A tryptophan on a strand, with a helical patch of valine and threonine and several acidic side chains around it, marks this site on tRNA (cytidine(56)-2'-O)-methyltransferase. The binder is a helical miniprotein of 63 residues.

Target sequence: MKRSCENDVSVLRYGHRPGRDDRMTTHVGLTARALGADQVIFPDNATQSAETVSDIVSRFGGPFDVERTDGLNATIREWSGTVIHLTMYGERVQDVTEVIRETCLHHQPLLIIIGGEKVPSDVYEWADWNIAVTNQPHSEVAGLAVFLDRLFMGQELEQEWAGAEHVVVPQACGKRVVDAELTTEADEMNAEK

Starting binder: EELPEDARAFLRREGARGRNALPEIAADLQEIARNKSPEERERAREQIKELLELKKSGEIPLR

Computed backbone of the complex, before any changes:
């Protein structure tokens, strides 16, 4: 359940180079949506990514909020809840996620910062937790995905999507997509069985 | 350093009433440490971890 003016878990993309980072920035937004976050906050210049993610919300449902800001640093400094920075240099995800889940999740707004290549040291200092999904280099999207799934303990995979025009029906083989207004309880029950 | 020495007592009292006060205390510790030295911020994180471990061990009745 998501109210339009409140976001429990927000993902912020720190840094974006149009043309160079479009694919990665878009995937940060799509991954945040699919894996249980309530909002993505993009840099103001990430217009293409914001449009693409917003289009996915309209076609496959929400709730999910897409925002752009030219005040990334202010957004971080003025965050009223817990600030988490995902970085290979952080504390190990397996050591700290339970603390965050038990003390912060659903009690305060969470901001999860996903940086690109060069994140200023100030971001590390502003974050309440700097967390590594492994201390090895890899894709920031993979790090976000693993962190969100651990944070929510897989419950995000059960999410239902309000307002979807298209509903994917799980199949052991092949693809099935139906219009939401044509989906019946029988079809959904058969898919589960 | 001034750990809220009442933190344990407050958690125990609220736990006896069926309330989990750990998130409220964690928020207070984070706010106190915000804009402080790296060492003070690390201490706050360790305090939050310690309080969770006390809850898990049953020394502080939380829900």
């Amino acid at each position: 359940m998501k109210r339009s003016c409140e976001n429990d878990v927000s993902v912020l993309r720190y840094g974006h180079r149009p043309g160079r980072d479009d694919r990665m920035t878009t995937h940060v937004g799509l991954t945040a949506r699919a894996l249980g976050a309530d909002q993505v906050i993009f840099p103001d210049n990430a217009t293409q990514s914001a449009e693409t993610v917003s289009d996915i919300v309209s076609r496959f449902g929400g709730p999910f909020d897409v925002e752009r800001t030219d005040g990334l640093n202010a957004t971080i400094r003025e965050w009223s809840g817990t600030v988490i920075h995902l970085t290979m240099y952080g504390e190990r995800v397996q050591d700290v996620t339970e603390v965050i889940r038990e003390t912060c999740l659903h009690h305060q707004p969470l901001l999860i910062i996903i940086g690109g290549e060069k994140v200023p040291s100030d971001v590390y200092e502003w974050a309440d937790w700097n967390i590594a999904v492994t201390n090895q280099p890899h894709s920031e999207v993979a790090g976000l995905a693993v962190f969100l799934d651990r944070l929510f303990m897989g419950q995000e995979l059960e999410q239902e999507w309000a307002g979807a025009e298209h509903v994917v029906v799980p199949q052991a083989c092949g693809k099935r997509v139906v219009d939401a207004e044509l989906t019946t309880e029988a079809d959904e029950m058969n898919a589960e069985k | 350093e001034e750990l809220p020495e009442d933190a344990r007592a407050f958690l125990r009292r609220e736990g006896a009433r069926g309330r989990n006060a750990l998130p409220e205390i964690a928020a207070d510790l984070q706010e106190i440490a915000r804009n402080k030295s790296p060492e003070e911020r690390e201490r706050a994180r360790e305090q939050i971890k310690e309080l969770l471990e006390l809850k898990k061990s049953g020394e502080i009745p939380l829900r």

Nothing here is measured in a lab: the structures and the verdicts on each interface are all computed.

At the start, binder helix 2 lies against target T103 and H107 and reaches G81, T82 and D128. Helix 3 covers the target's tryptophan, W129, along with V99, and offers basic side chains to target E91, E98 and E102. Each round makes one swap in the reference, meaning the best binder so far, and is judged against it.

What does A44M, in binder helix 3, do in round 1?

Result: The swap is predicted to be strongly deleterious. Binder A44 has no lasting contact with the target, yet with methionine there the binder cannot be placed reliably. Contacts do not explain this, though the larger side chain may disturb the binder's own packing. A44 stays.

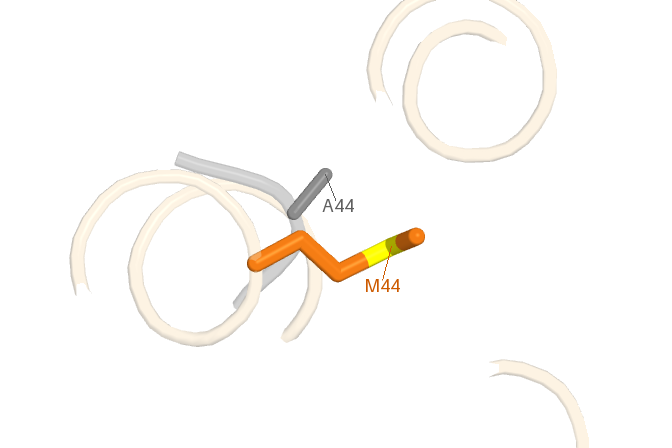
A44M, with no target residue near enough to draw; close-ups show the old side chain in gray, the new in orange and any target residues in blue. Each close-up shows one of several predicted models, with close polar atoms joined by dashes; some don't hold up in repeat predictions, and the text doesn't count them.

Round 2 tries R41K in helix 3. How does lysine compare with arginine?

Result: The predicted effect is neutral. Binder R41 donates a hydrogen bond to the backbone of target E125, and K41 does the same, so either basic group seems to serve in this design. The reference keeps arginine.

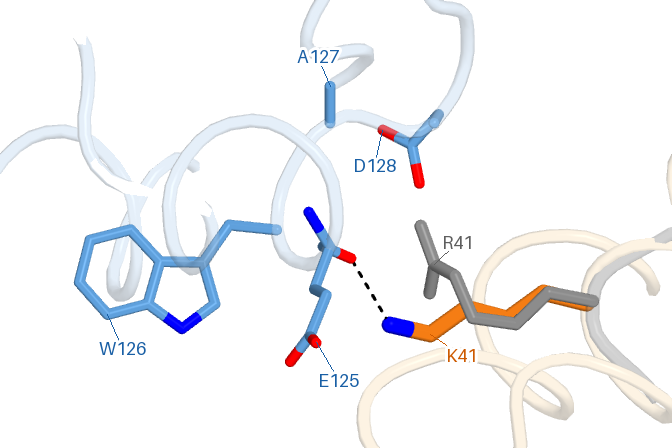
R41K beside target E125, W126, A127 and D128.

What follows from R34W, in helix 2, in round 3?

Result: Affinity is expected to fall sharply. Binder R34 hydrogen-bonds to the backbone of target G81 and forms a salt bridge with D128, while the tryptophan variant has no trustworthy bound arrangement. Either the lost polar contacts or the bulky ring could be responsible, and this round cannot separate them. The swap is dropped.

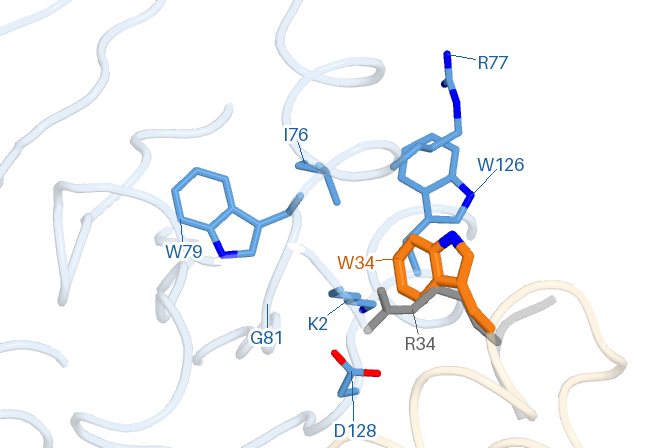
R34W among target residues including W79, G81 and D128.

How does helix 3 take I48V in round 4?

Result: This swap is predicted to be deleterious, and I48 is retained. The binder's isoleucine rests against target T103. With valine, one carbon shorter, the model no longer settles on a complex, which suggests that nonpolar reach matters here.

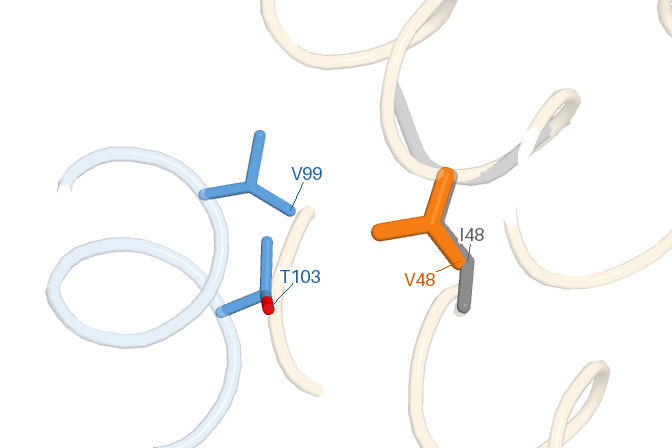
I48V with target V99 and T103.

In round 5, R17E reverses a charge in helix 1. What is the effect?

Result: Predicted affinity is about the same. Neither residue holds a contact with the target, which probably explains the tolerance. Elsewhere, binder Q30 gains packing against target T82, to no evident advantage. The reference is unchanged.

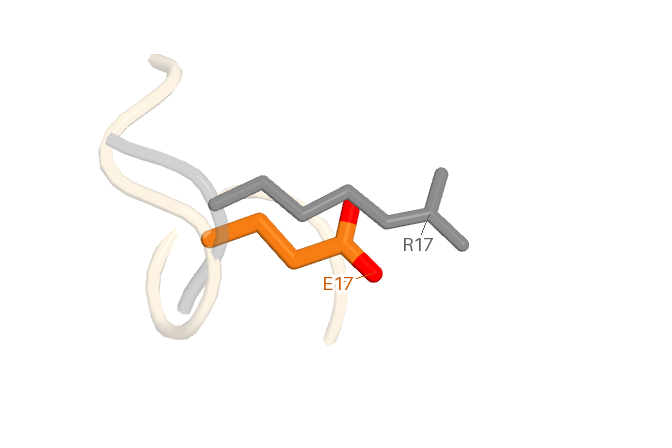
R17E, with no target residue within drawing distance.

What happens when round 6 makes A26G in helix 2?

Result: The swap is expected to reduce affinity. The methyl group of binder A26 sits against target T103, and glycine loses that contact. Glycine also tends to loosen helices, so both packing and stability may suffer. Alanine remains.

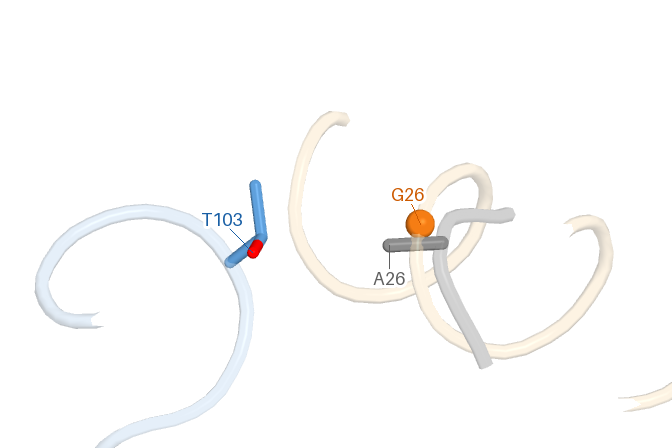
A26G next to target T103.

Round 7 brings R19L to the loop between helices 1 and 2. How does it fare?

Result: It is predicted to be beneficial, and L19 enters the reference. Binder position 19 has no persistent target contact before or after, so the contacts offer no direct explanation. Leucine might help settle the loop that leads into helix 2.

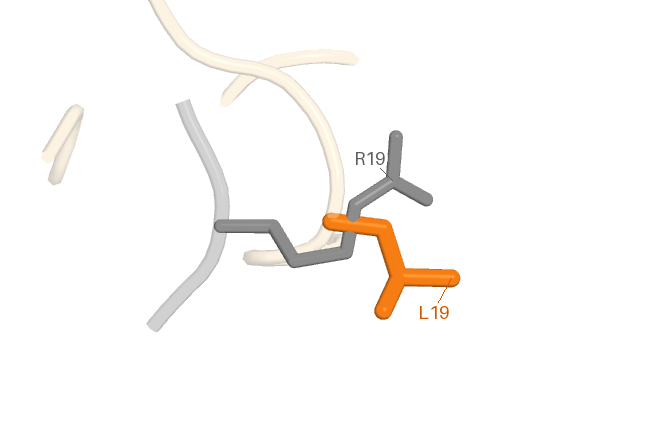
R19L, with the old binder laid onto the new pose and no target residue close enough to show.

What does R41K do in round 8, with L19 now present?

Result: This time it is expected to reduce affinity, and R41 stays. In this reference, binder R41 hydrogen-bonds to the backbones of target E125 and A127. Lysine keeps only the bond to E125, and binder A26 also loses touch with target T103. Arginine's broad guanidinium group can span backbone carbonyls more readily than lysine's amine, which may be why the same swap is neutral in round 2, where there is no A127 bond to lose.

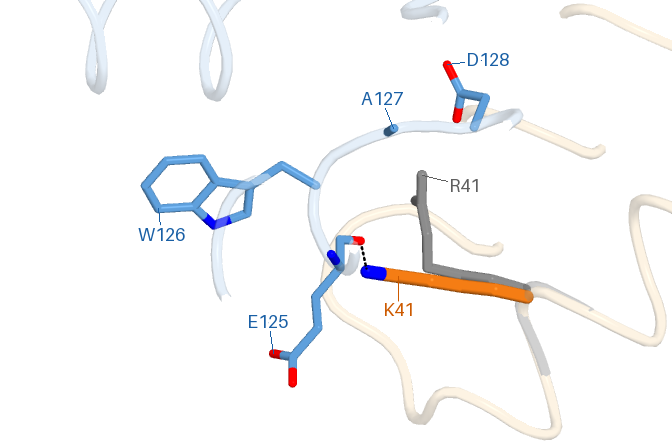
R41K in the L19 binder, with target E125, W126, A127 and D128.

Where does G15Q, in helix 1, lead in round 9?

Result: The swap is expected to enhance affinity and is carried forward. Neither G15 nor Q15 steadily engages the target. Elsewhere, binder K55 gains a salt bridge with target E102, while binder R41 gives up its bond to target A127. Glutamine favors a helix more than glycine does, so a firmer helix 1 is a plausible cause.

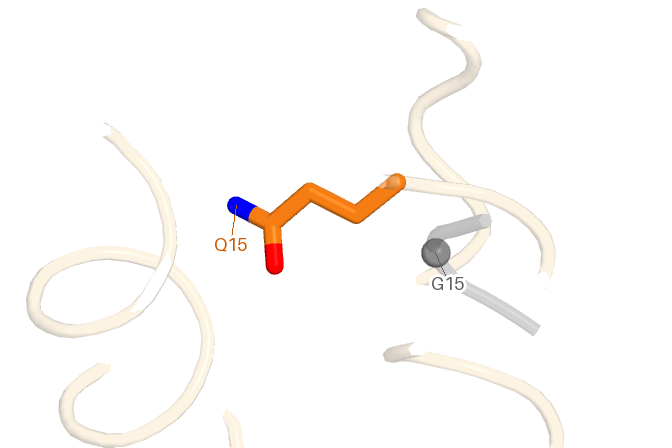
G15Q, with the old binder overlaid on the new pose and no target residue in range.

Round 10 tests R41T. What does threonine do at this point in helix 3?

Result: A strongly deleterious effect is predicted, so arginine is kept. Binder R41 now only grazes target E125, yet the threonine variant yields no dependable complex. So faint a contact hardly explains the loss. Threonine is short, uncharged and poorly suited to helices, and any of these traits could contribute.

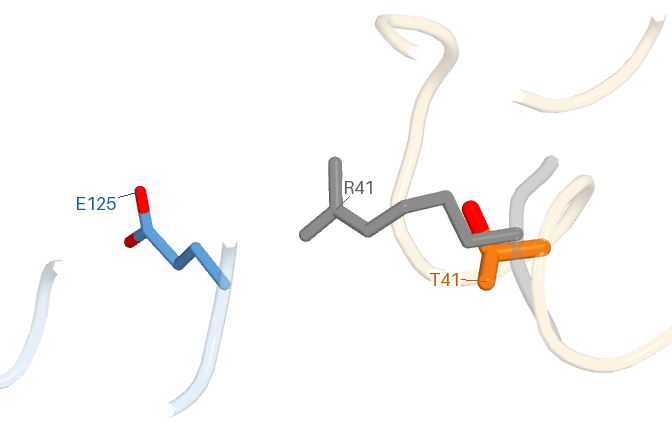
R41T near target E125.

How does R34S, in helix 2, turn out in round 11?

Result: It is predicted to be neutral, and the reference retains R34. Serine gives up the links to target G81 and D128. Binder Q30 also stops packing against target D128, and binder R45 loses its salt bridge with target E91. These contacts appear dispensable, so the trouble with R34W more likely comes from tryptophan's bulk than from arginine's absence.

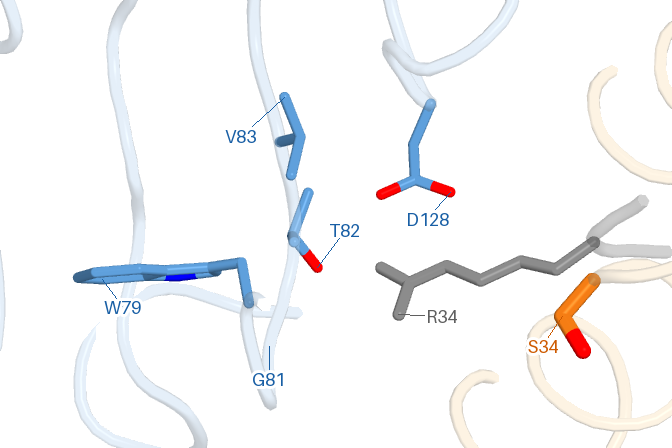
R34S with target W79, G81, T82, V83 and D128.

What comes of R45M, in helix 3, in round 12?

Result: The swap is expected to reduce affinity greatly and is discarded. Binder R45 pairs with target E91 and lies against W129, whereas the methionine variant finds no convincing placement. Methionine offers length without charge. Since the E91 bridge disappears harmlessly in round 11, the greater loss may be arginine's fit against the tryptophan, whose ring attracts cations.

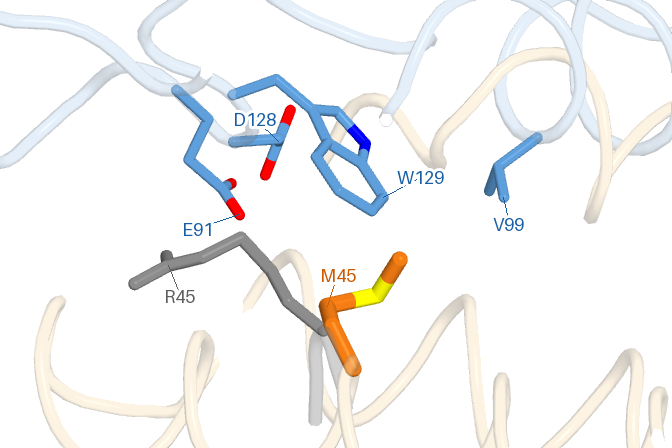
R45M laid onto the earlier design's pose, with target E91, V99, D128 and W129.

Round 13 makes E2P in the binder's N-terminal loop. What changes?

Result: The swap is predicted to be highly beneficial, and P2 joins Q15 and L19 in the reference. Position 2 has no regular target contact with either residue, and binder K55 loses its salt bridge with target E102, so contacts do not account for the gain. Proline may stiffen the terminus, or removing a negative charge may suit this acidic site.

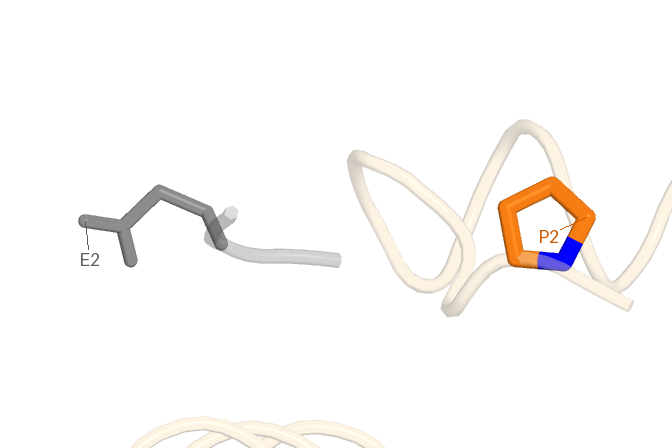
E2P, with the old binder superposed on the new pose and no target residue near enough to appear.

What is the effect of E46I, in helix 3, in round 14?

Result: No real change in affinity is expected. Binder E46 sits near target E91, where the like charges could repel. Isoleucine removes that pairing but establishes no contact of its own. The repulsion seems to cost little, and E46 stays.

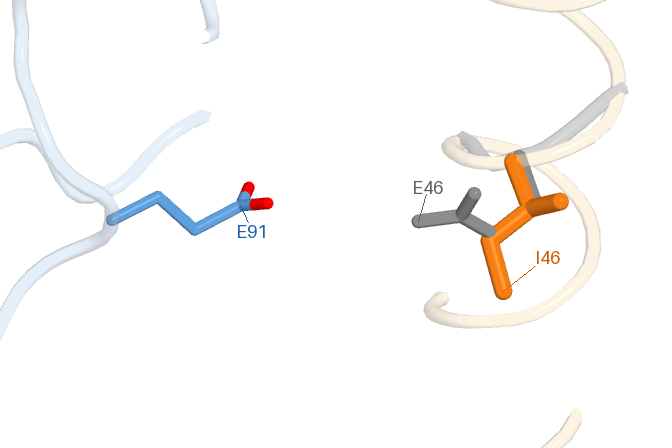
E46I opposite target E91.

In round 15, how does helix 2 respond to P23H?

Result: The prediction is neutral. Binder P23 nestles against target T103 and H107, and histidine meets the same partners, suggesting that either ring can fill this spot. Proline remains in the reference.

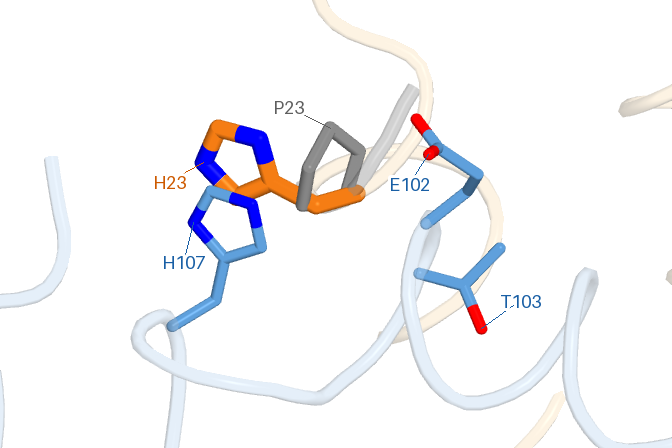
P23H with target E102, T103 and H107.

Round 16 puts L52S into helix 3. What does serine bring?

Result: Affinity is expected to drop, so the swap is set aside. Binder L52 fits against target E98, V99 and E102, and serine exchanges that packing for a hydrogen bond to E102. The bond apparently cannot replace leucine's nonpolar cover of the valine and the glutamates' carbon stems.

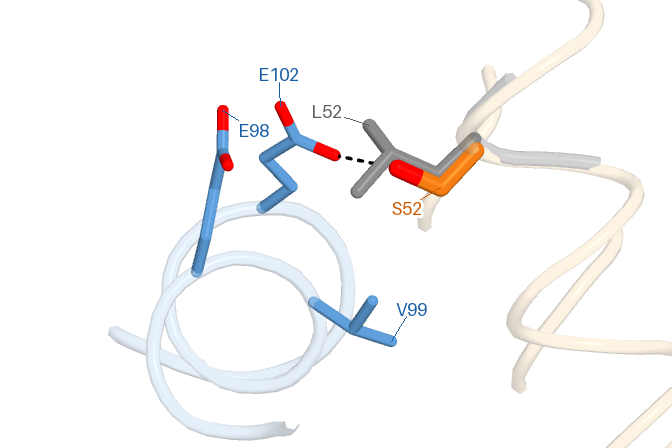
L52S facing target E98, V99 and E102.

And what of L52E, at the same position, in round 17?

Result: This one is predicted to be severely deleterious. Leucine's packing against target E98, V99 and E102 gives way to a complex that cannot be modelled with confidence. Glutamate probably adds repulsion from the target's acids to the loss of hydrophobic contact, which would explain why it fares worse than serine. L52 is kept.

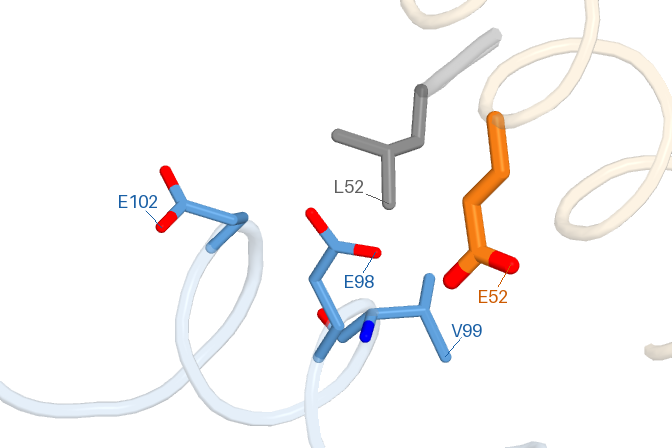
L52E laid onto the earlier design's pose, with target E98, V99 and E102.

How does K49R, in helix 3, compare with the reference in round 18?

Result: It is expected to reduce affinity, and K49 stays. The binder's lysine forms a salt bridge with target E91 while lying along V99 and W129. Arginine preserves the E91 and V99 contacts but loses W129. Charge alone therefore seems insufficient, with the fit against the tryptophan counting too.

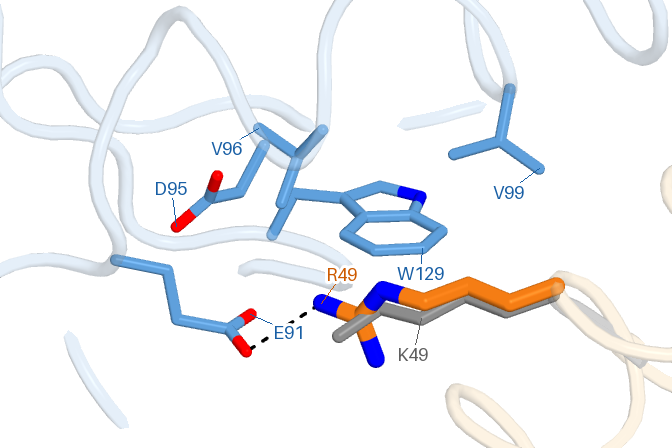
K49R among target E91, D95, V96, V99 and W129.

The best design overall carries E2P, G15Q and R19L, and is predicted to bind far better than the starting one.

Final binder: EPLPEDARAFLRREQARGLNALPEIAADLQEIARNKSPEERERAREQIKELLELKKSGEIPLR

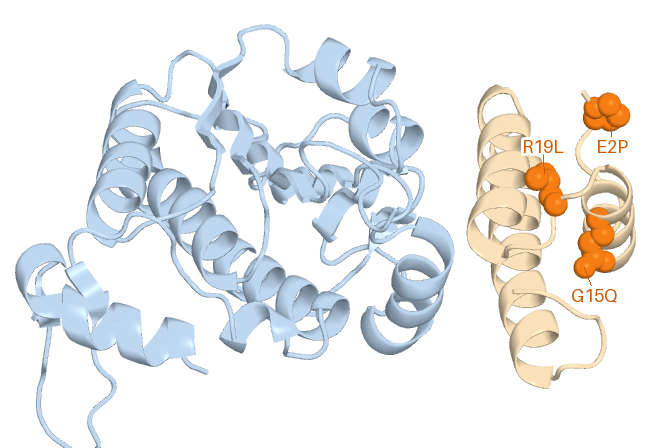
The whole final complex, with the target pale blue, the binder pale orange and the side chains that differ from the start as orange spheres.

What does this target want from a binder?

The predictions favor a helix 3 that combines positive charge with close packing: binder R45 against target W129, binder K49 across target E91, V99 and W129, and a hydrophobic L52 over target E98, V99 and E102. Near target T103, they prefer alanine to glycine at binder position 26. They also favor binder I48 and R41 over the replacements tried, although neither holds a steady contact in the final complex. Binder L22, Q30 and K56 meet the target as well, but their importance is untested.

Other binder positions are more forgiving, with histidine tolerated at 23, serine at 34 and isoleucine at 46. The predictions disfavor bulky replacements such as tryptophan at 34 or methionine at 44, methionine at 45, arginine at 49, and a polar or especially an acidic residue at 52. All the predicted gains come from binder P2, Q15 and L19, which lie outside the contact surface. The favored course is thus to preserve the packing around target W129, V99 and T103 while refining the scaffold behind it.